The target was primosomal replication protein N from Neisseriaceae.

Target sequence: MDIMLKHESWQKENGQKCLVSFEIPARILGKQAEEWQYRQDTMVEAEGFLAQRSKRFPRPILRIQNIKEYKG

Starting binder sequence: HSSLGLDHPYTMYFPLREKDAKDKNDYGISYLRVIADTDKNGNKYLEIILRDKNGKITRERFPESEVDKAWRKVLDIAKGYVRLLKGAELKHQ

The two are predicted to dock like this:
């Protein structure tokens, strides 16, 4: 199942805060795809690995192995 | 899928956790950051910043013409690592 993840957070680098802000295409793998197919605008925690979309289009997609609701 | 082009600025952060590592919170000193932005002269770029497990920071900037080369390098650096993204908003395409 193909989705978009939008992430914003403050991270530390060398003792300084850095704003992280991006959107990344993702694909939910396996059984959880059916569970998540109708959810939108839900805050999540996603675990997976980066892969290229294709050899011709090397831009990354996050292949999600595990996803759950994030309570922040 | 223009979300990872250079049509707008962004900062990505990839904590580097080894595949099969037992401690899911072990994102210590290792990370990969990718910055898309425009310099003072209006030239678009993508910058890869890597902090390895020894704390060494390396930076490499790629011009707009080399963005696909930059992403191939990102994917090569990130292979074998698991990514955990906390606090993302799920949107359908």
């Amino acid at each position: 199942m193909d989705i978009m993840l939008k992430h914003e957070s403050w991270q530390k680098e060398n003792g300084q805060k850095c704003l992280v802000s991006f959107e990344i295409p993702a694909r939910i793998l396996g059984k959880q795809a059916e569970e998540w197919q109708y959810r939108q605008d839900t805050m999540v925690e996603a675990e997976g690995f980066l892969a290229q979309r294709s050899k011709r289009f090397p831009r990354p997609i996050l292949r999600i192995q595990n996803i759950k609701e994030y309570k922040g | 899928h223009s979300s990872l082009g250079l049509d707008h600025p962004y900062t990505m952060y990839f904590p580097l956790r080894e595949k099969d590592a037992k401690d899911k919170n072990d994102y210590g000193i290792s990370y990969l950051r990718v910055i898309a932005d425009t310099d003072k002269n209006g030239n678009k770029y993508l910058e890869i910043i890597l902090r390895d497990k020894n704390g060494k920071i390396t930076r490499e900037r790629f011009p707009e013409s080399e963005v696909d080369k930059a992403w191939r390098k990102v994917l090569d650096i990130a292979k074998g690592y698991v990514r955990l993204l906390k606090g993302a908003e799920l949107k359908h395409q």

All structures and binding effects described here were predicted computationally, and none was measured by experiment.

## Variant 1: F14R and K24V

Combining F14R in the binder's first strand with K24V in a loop greatly reduced predicted binding relative to the starting design. F14 had rested against target L50, whereas K24 had no stable partner. Placing a charge at a hydrophobic contact may have been costly, but the variant could not be positioned reliably and the changes were not separated.

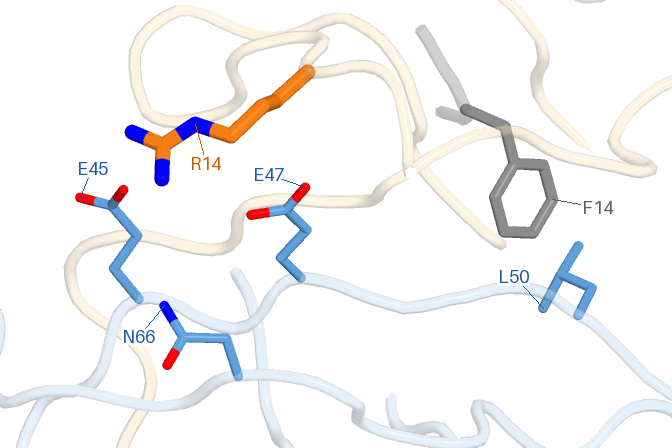
F14R laid onto the earlier pose near target E45, E47, L50 and N66, with the old side chain gray, the new one orange and target residues blue. Throughout, dashed lines are the polar contacts of just the one model drawn; only those that persist from model to model count as bonds in the text.

## Variant 2: Q93F

Predicted binding was essentially unchanged by Q93F, at the binder's C-terminus. Glutamine had only grazed the target, while phenylalanine settled against target I3 and M4. This added hydrophobic contact brought no evident benefit, and the starting design remained the current lead.

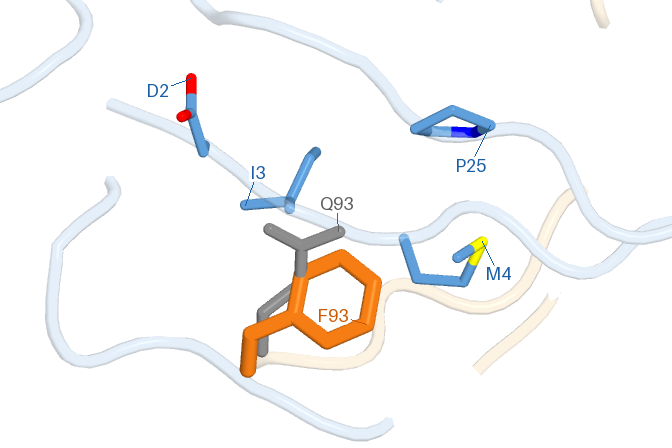
Q93F beside target D2, I3, M4 and P25.

## Variant 3: K24H and I57L

A variant carrying K24H in the loop and I57L in the fourth strand scored about level with the current lead. H24 brushed target Q11, and L57 gave up a marginal contact with target N14. Both positions lay at the fringe of the interface, and neither change was kept.

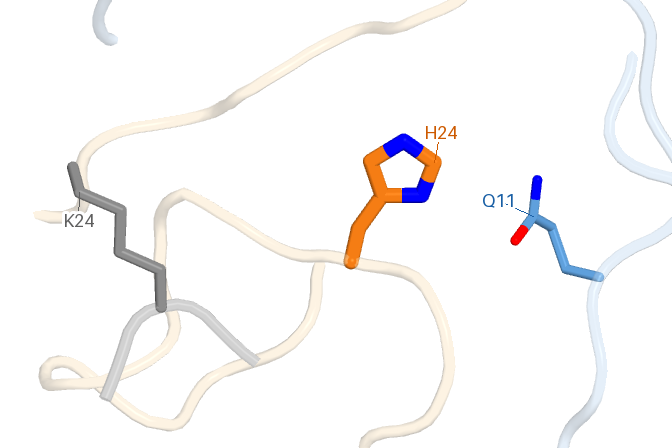
K24H near target Q11, with the old binder laid onto the new pose.

## Variant 4: L85G

L85G, in the fifth strand, was predicted to weaken binding. Leucine had nestled among target L5, H7 and F22 while its backbone hydrogen-bonded to target A46. Glycine kept none of these interactions, and the backbone bond between binder R83 and target G48 also disappeared, suggesting that the leucine helped hold the strand in place.

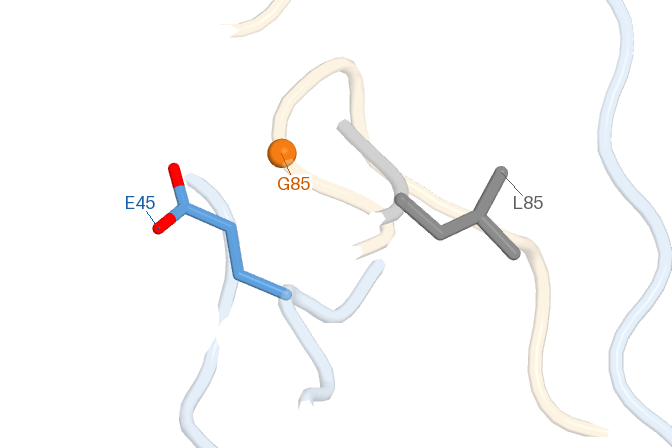
L85G near target E45, with the old binder laid onto the new pose.

## Variant 5: L84F

The neighbouring change L84F was expected to enhance affinity, and this variant became the current lead. Leucine had contacted target E45 and E47, whereas phenylalanine lay against E47 alone. Elsewhere, binder K24 engaged target Y70 and binder Y27 reached target H7, so the benefit may have come partly from adjustments beyond the ring itself.

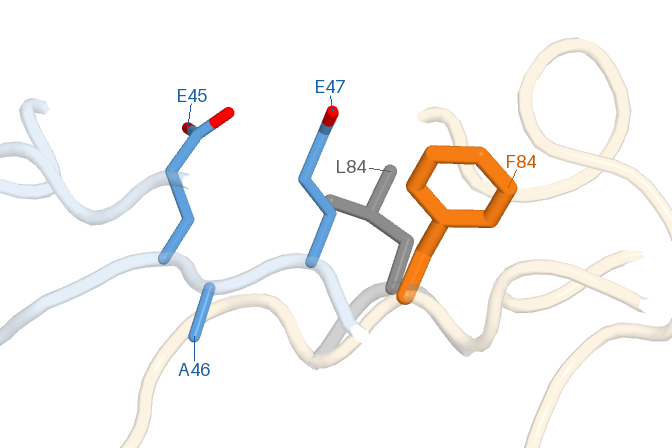
L84F beside target E45, A46 and E47.

## Variant 6: S3T and K86Y

With S3T in the N-terminal loop and K86Y in the fifth strand, predicted binding was reduced. Position 3 touched the target only lightly in either form. Y86 leaned on target H7 but lost the lysine's backbone hydrogen bond to it, along with the packing against target E45 and Y70. The newly acquired contacts of binder K24 and Y27 also vanished. K86Y thus seemed the likelier cause, although it was not tested alone.

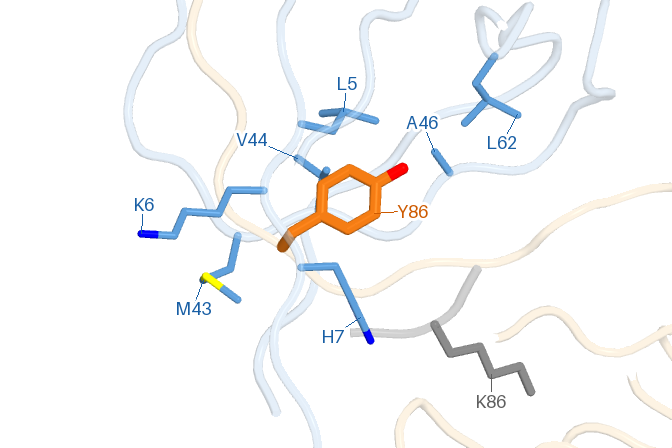
K86Y near target L5, K6, H7, M43 and V44, with the old binder laid onto the new pose.

## Variant 7: K86E

The charge reversal K86E scored below the current lead. Glutamate preserved the backbone bond to target H7 and the packing against target E45 and Y70, but brought a negative charge close to E45. Repulsion was a plausible explanation, together with the loss of hydrogen bonds from the backbone of binder K24.

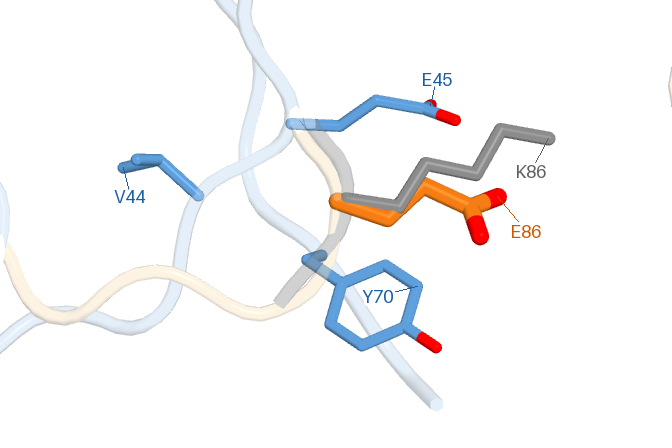
K86E beside target V44, E45 and Y70.

## Variant 8: R72Y

Predicted binding was improved by R72Y, in the binder's helix, which joined L84F in the current lead. Both side chains contacted target P58, and a salt bridge between binder D68 and target R59 was lost. Aromatic rings often stack favourably on proline, so tyrosine may have made better use of an existing contact.

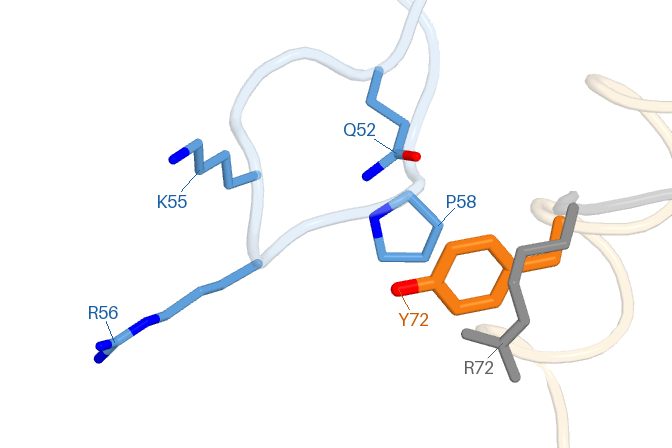
R72Y beside target Q52, K55, R56 and P58.

## Variant 9: R83V

R83V, in the fifth strand, left predicted binding about the same and was not adopted from this variant. Like arginine, valine lay against target L50 and formed a backbone hydrogen bond with target G48. Neither interaction appeared to require a long, charged side chain.

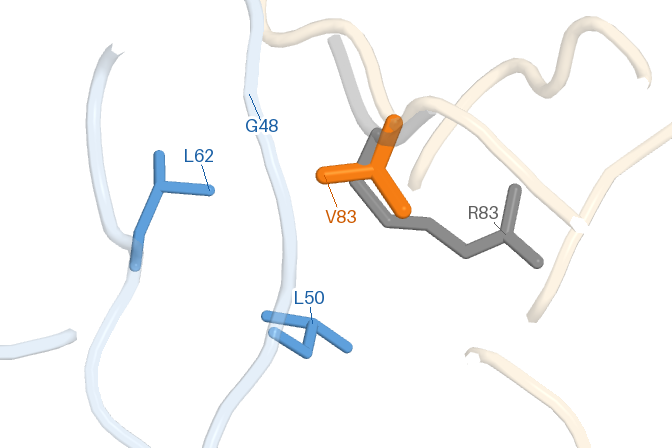
R83V beside target G48, L50 and L62.

## Variant 10: A88S

Further along that strand, A88S was expected to reduce affinity. Serine retained the contact with target L5 and the backbone bond to target V44, and added a hydrogen bond to target H7. That bond may not have repaid the cost of removing a hydroxyl group from water. Binder S3 and K24 also lost contacts.

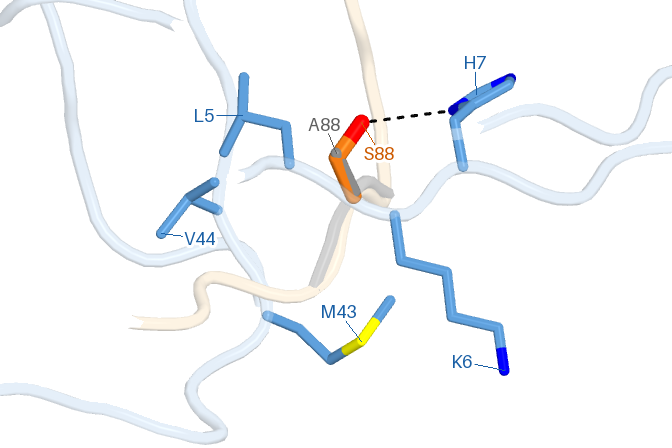
A88S among target L5, K6, H7, M43 and V44.

## Variant 11: K24E

The loop change K24E scored far below the current lead. By this stage K24 was hydrogen-bonded to target E8, S9, Q11 and Y70, largely through its own backbone, whereas glutamate made no lasting contact. Reversing the charge apparently disengaged the loop, showing how a position that began at the fringe could matter in a later design.

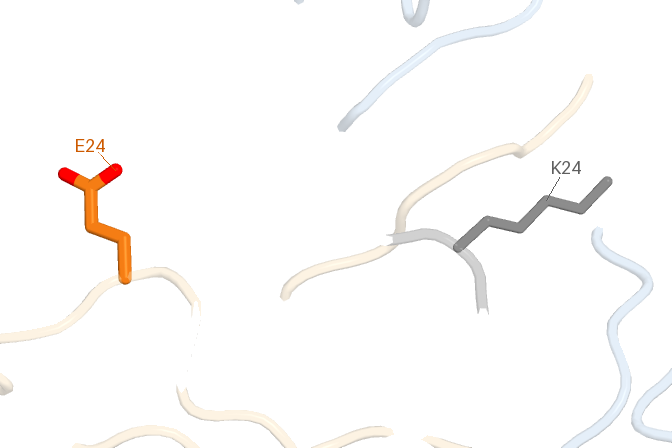
K24E, with the old binder laid onto the new pose and no target residue near enough to be drawn.

## Variant 12: E89K and H92L

Together, E89K in the fifth strand and H92L in the C-terminal loop were predicted to weaken binding. K89 kept the backbone bond to target K6 and removed a like-charge pairing with target D41. L92 stayed against target Q37 and Q40, exchanging target M1 for Y38. These contacts did not explain the decline, and this variant alone could not assign it to either change.

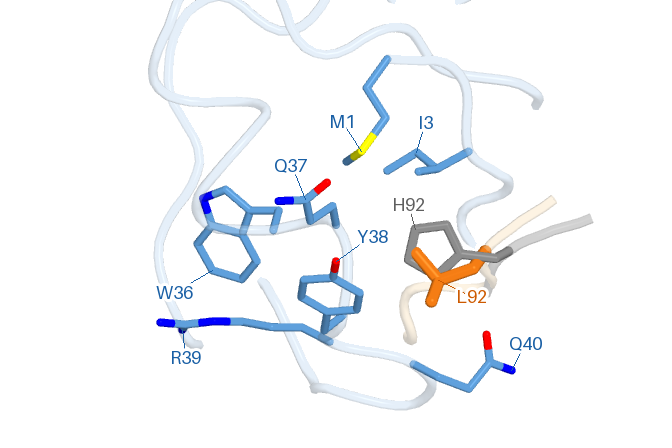
H92L near target M1, I3 and the stretch from W36 to Q40.

## Variant 13: L75D

Predicted binding fell sharply with the helix change L75D. Leucine had fitted against target L50, A51, Q52 and P58, while aspartate only skimmed the first three. A short, charged side chain was probably ill suited to this largely nonpolar patch, filling less space and being costly to bury.

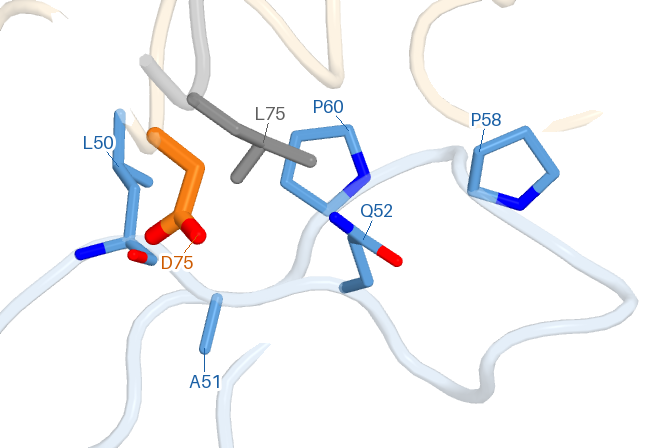
L75D beside target L50, A51, Q52, P58 and P60.

## Variant 14: D23V and A78I

Pairing D23V in the loop with A78I in the helix was expected to reduce affinity greatly. Position 23 lost a faint contact with target Y70, and isoleucine met target L50 just as alanine had. The bulkier side chain may have shifted the helix, since binder Y72 now reached target Q52 and K55, but an effect of D23V could not be excluded.

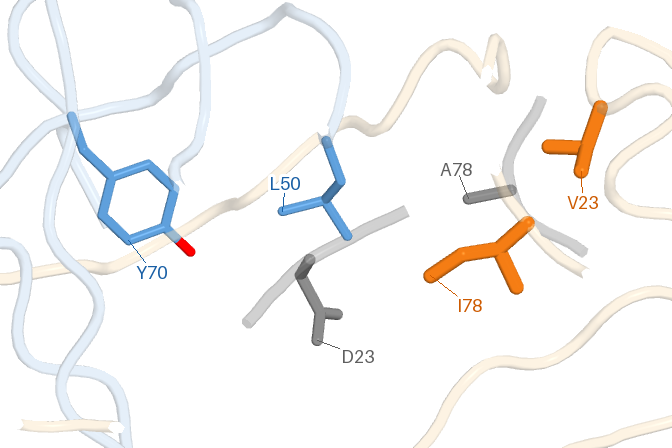
A78I and D23V with target L50 and Y70.

## Variant 15: L85F

L85F, in the fifth strand, scored far below the current lead. Phenylalanine kept the backbone bond to target A46 and the contact with target F22, but left target L5 and H7 for L62. Since glycine had also been unfavourable here, the site appeared to select for the size and shape of leucine rather than hydrophobicity alone.

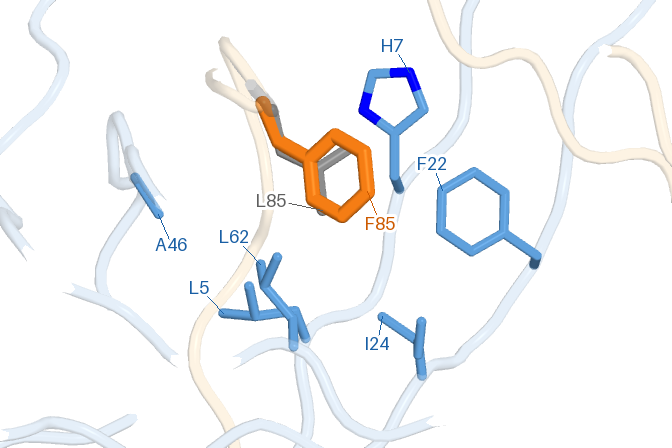
L85F among target L5, H7, F22, I24, A46 and L62.

## Variant 16: Y72M

In the helix, Y72M was predicted to weaken binding substantially. Methionine still touched target P58 and added target Q52, but neighbouring binder W71 lost its hold on P58. Tyrosine had now outperformed both arginine and methionine, consistent with a flat ring suiting the proline better than a flexible chain.

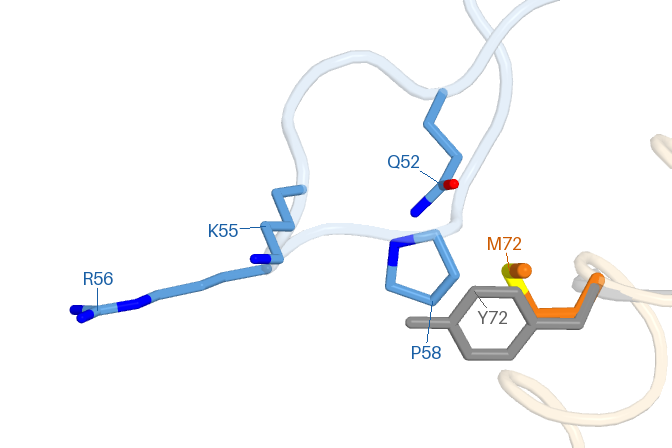
Y72M beside target Q52, K55, R56 and P58.

## Variant 17: M12S

Predicted binding was reduced by M12S, in the first strand. Serine remained in contact with target F22, but a small polar group presumably covered the ring less effectively than methionine. Binder L4 and K24 also gave up contacts.

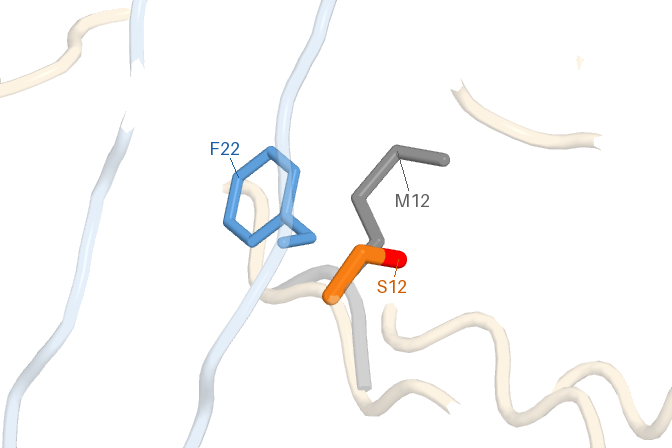
M12S beside target F22.

## Variant 18: R83V and H92L

The combination of R83V and H92L scored above the current lead, and both changes were kept. V83 preserved the contacts with target G48 and L50. L92 again traded target M1 for Y38, and a backbone hydrogen bond to target Q40 replaced the histidine's bond to target R39. Because R83V alone had been neutral, H92L appeared to supply the gain, at least alongside valine, perhaps through nonpolar packing on Y38. This also implicated E89K in the result of variant 12.

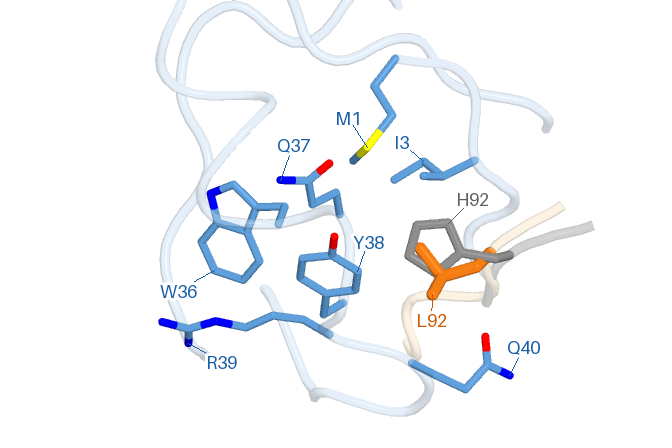
H92L with target M1, I3, W36, Q37, Y38, R39 and Q40.

## The final design and the target's preferences

Variant 18 was the best design overall. It carried R72Y, R83V, L84F and H92L, had a confidently modelled interface, and scored far above the starting design.

Final binder sequence: HSSLGLDHPYTMYFPLREKDAKDKNDYGISYLRVIADTDKNGNKYLEIILRDKNGKITRERFPESEVDKAWYKVLDIAKGYVVFLKGAELKLQ

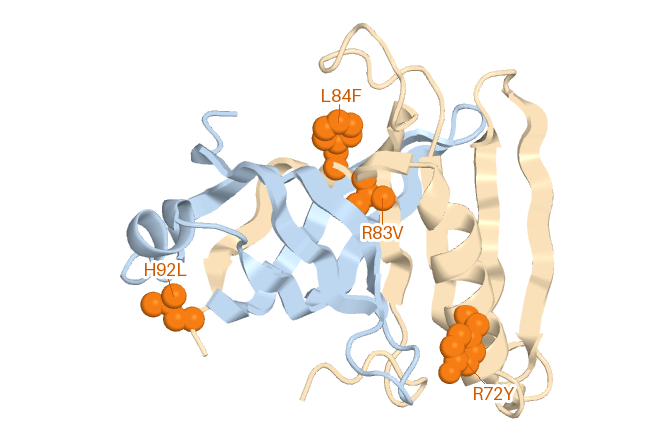
The final complex, with the target pale blue, the binder pale orange and side chains that differ from the start as orange spheres.

The predictions favoured a binder whose fifth strand, from position 83 to 91, paired through its backbone with the target's strands. Along it, the preferred side chains were phenylalanine at 84 against target E47, leucine at 85 among target L5, H7 and F22, lysine at 86 beside target Y70, and a small nonpolar alanine at 88. Position 83 accepted arginine or valine, and leucine at 92 was favoured in combination with the valine.

Beyond this strand, the modelled interface rested on nonpolar packing: an aromatic ring at binder position 72 against target P58, leucine at 75 against target L50 and A51, and methionine at 12 against target F22. Paired changes supported, less directly, keeping binder F14, A78 and E89. The predictions disfavoured acidic residues at binder positions 24, 75 and 86, serine at 12 and 88, a flexible chain in place of the ring at 72, and either removing or enlarging the side chain at 85.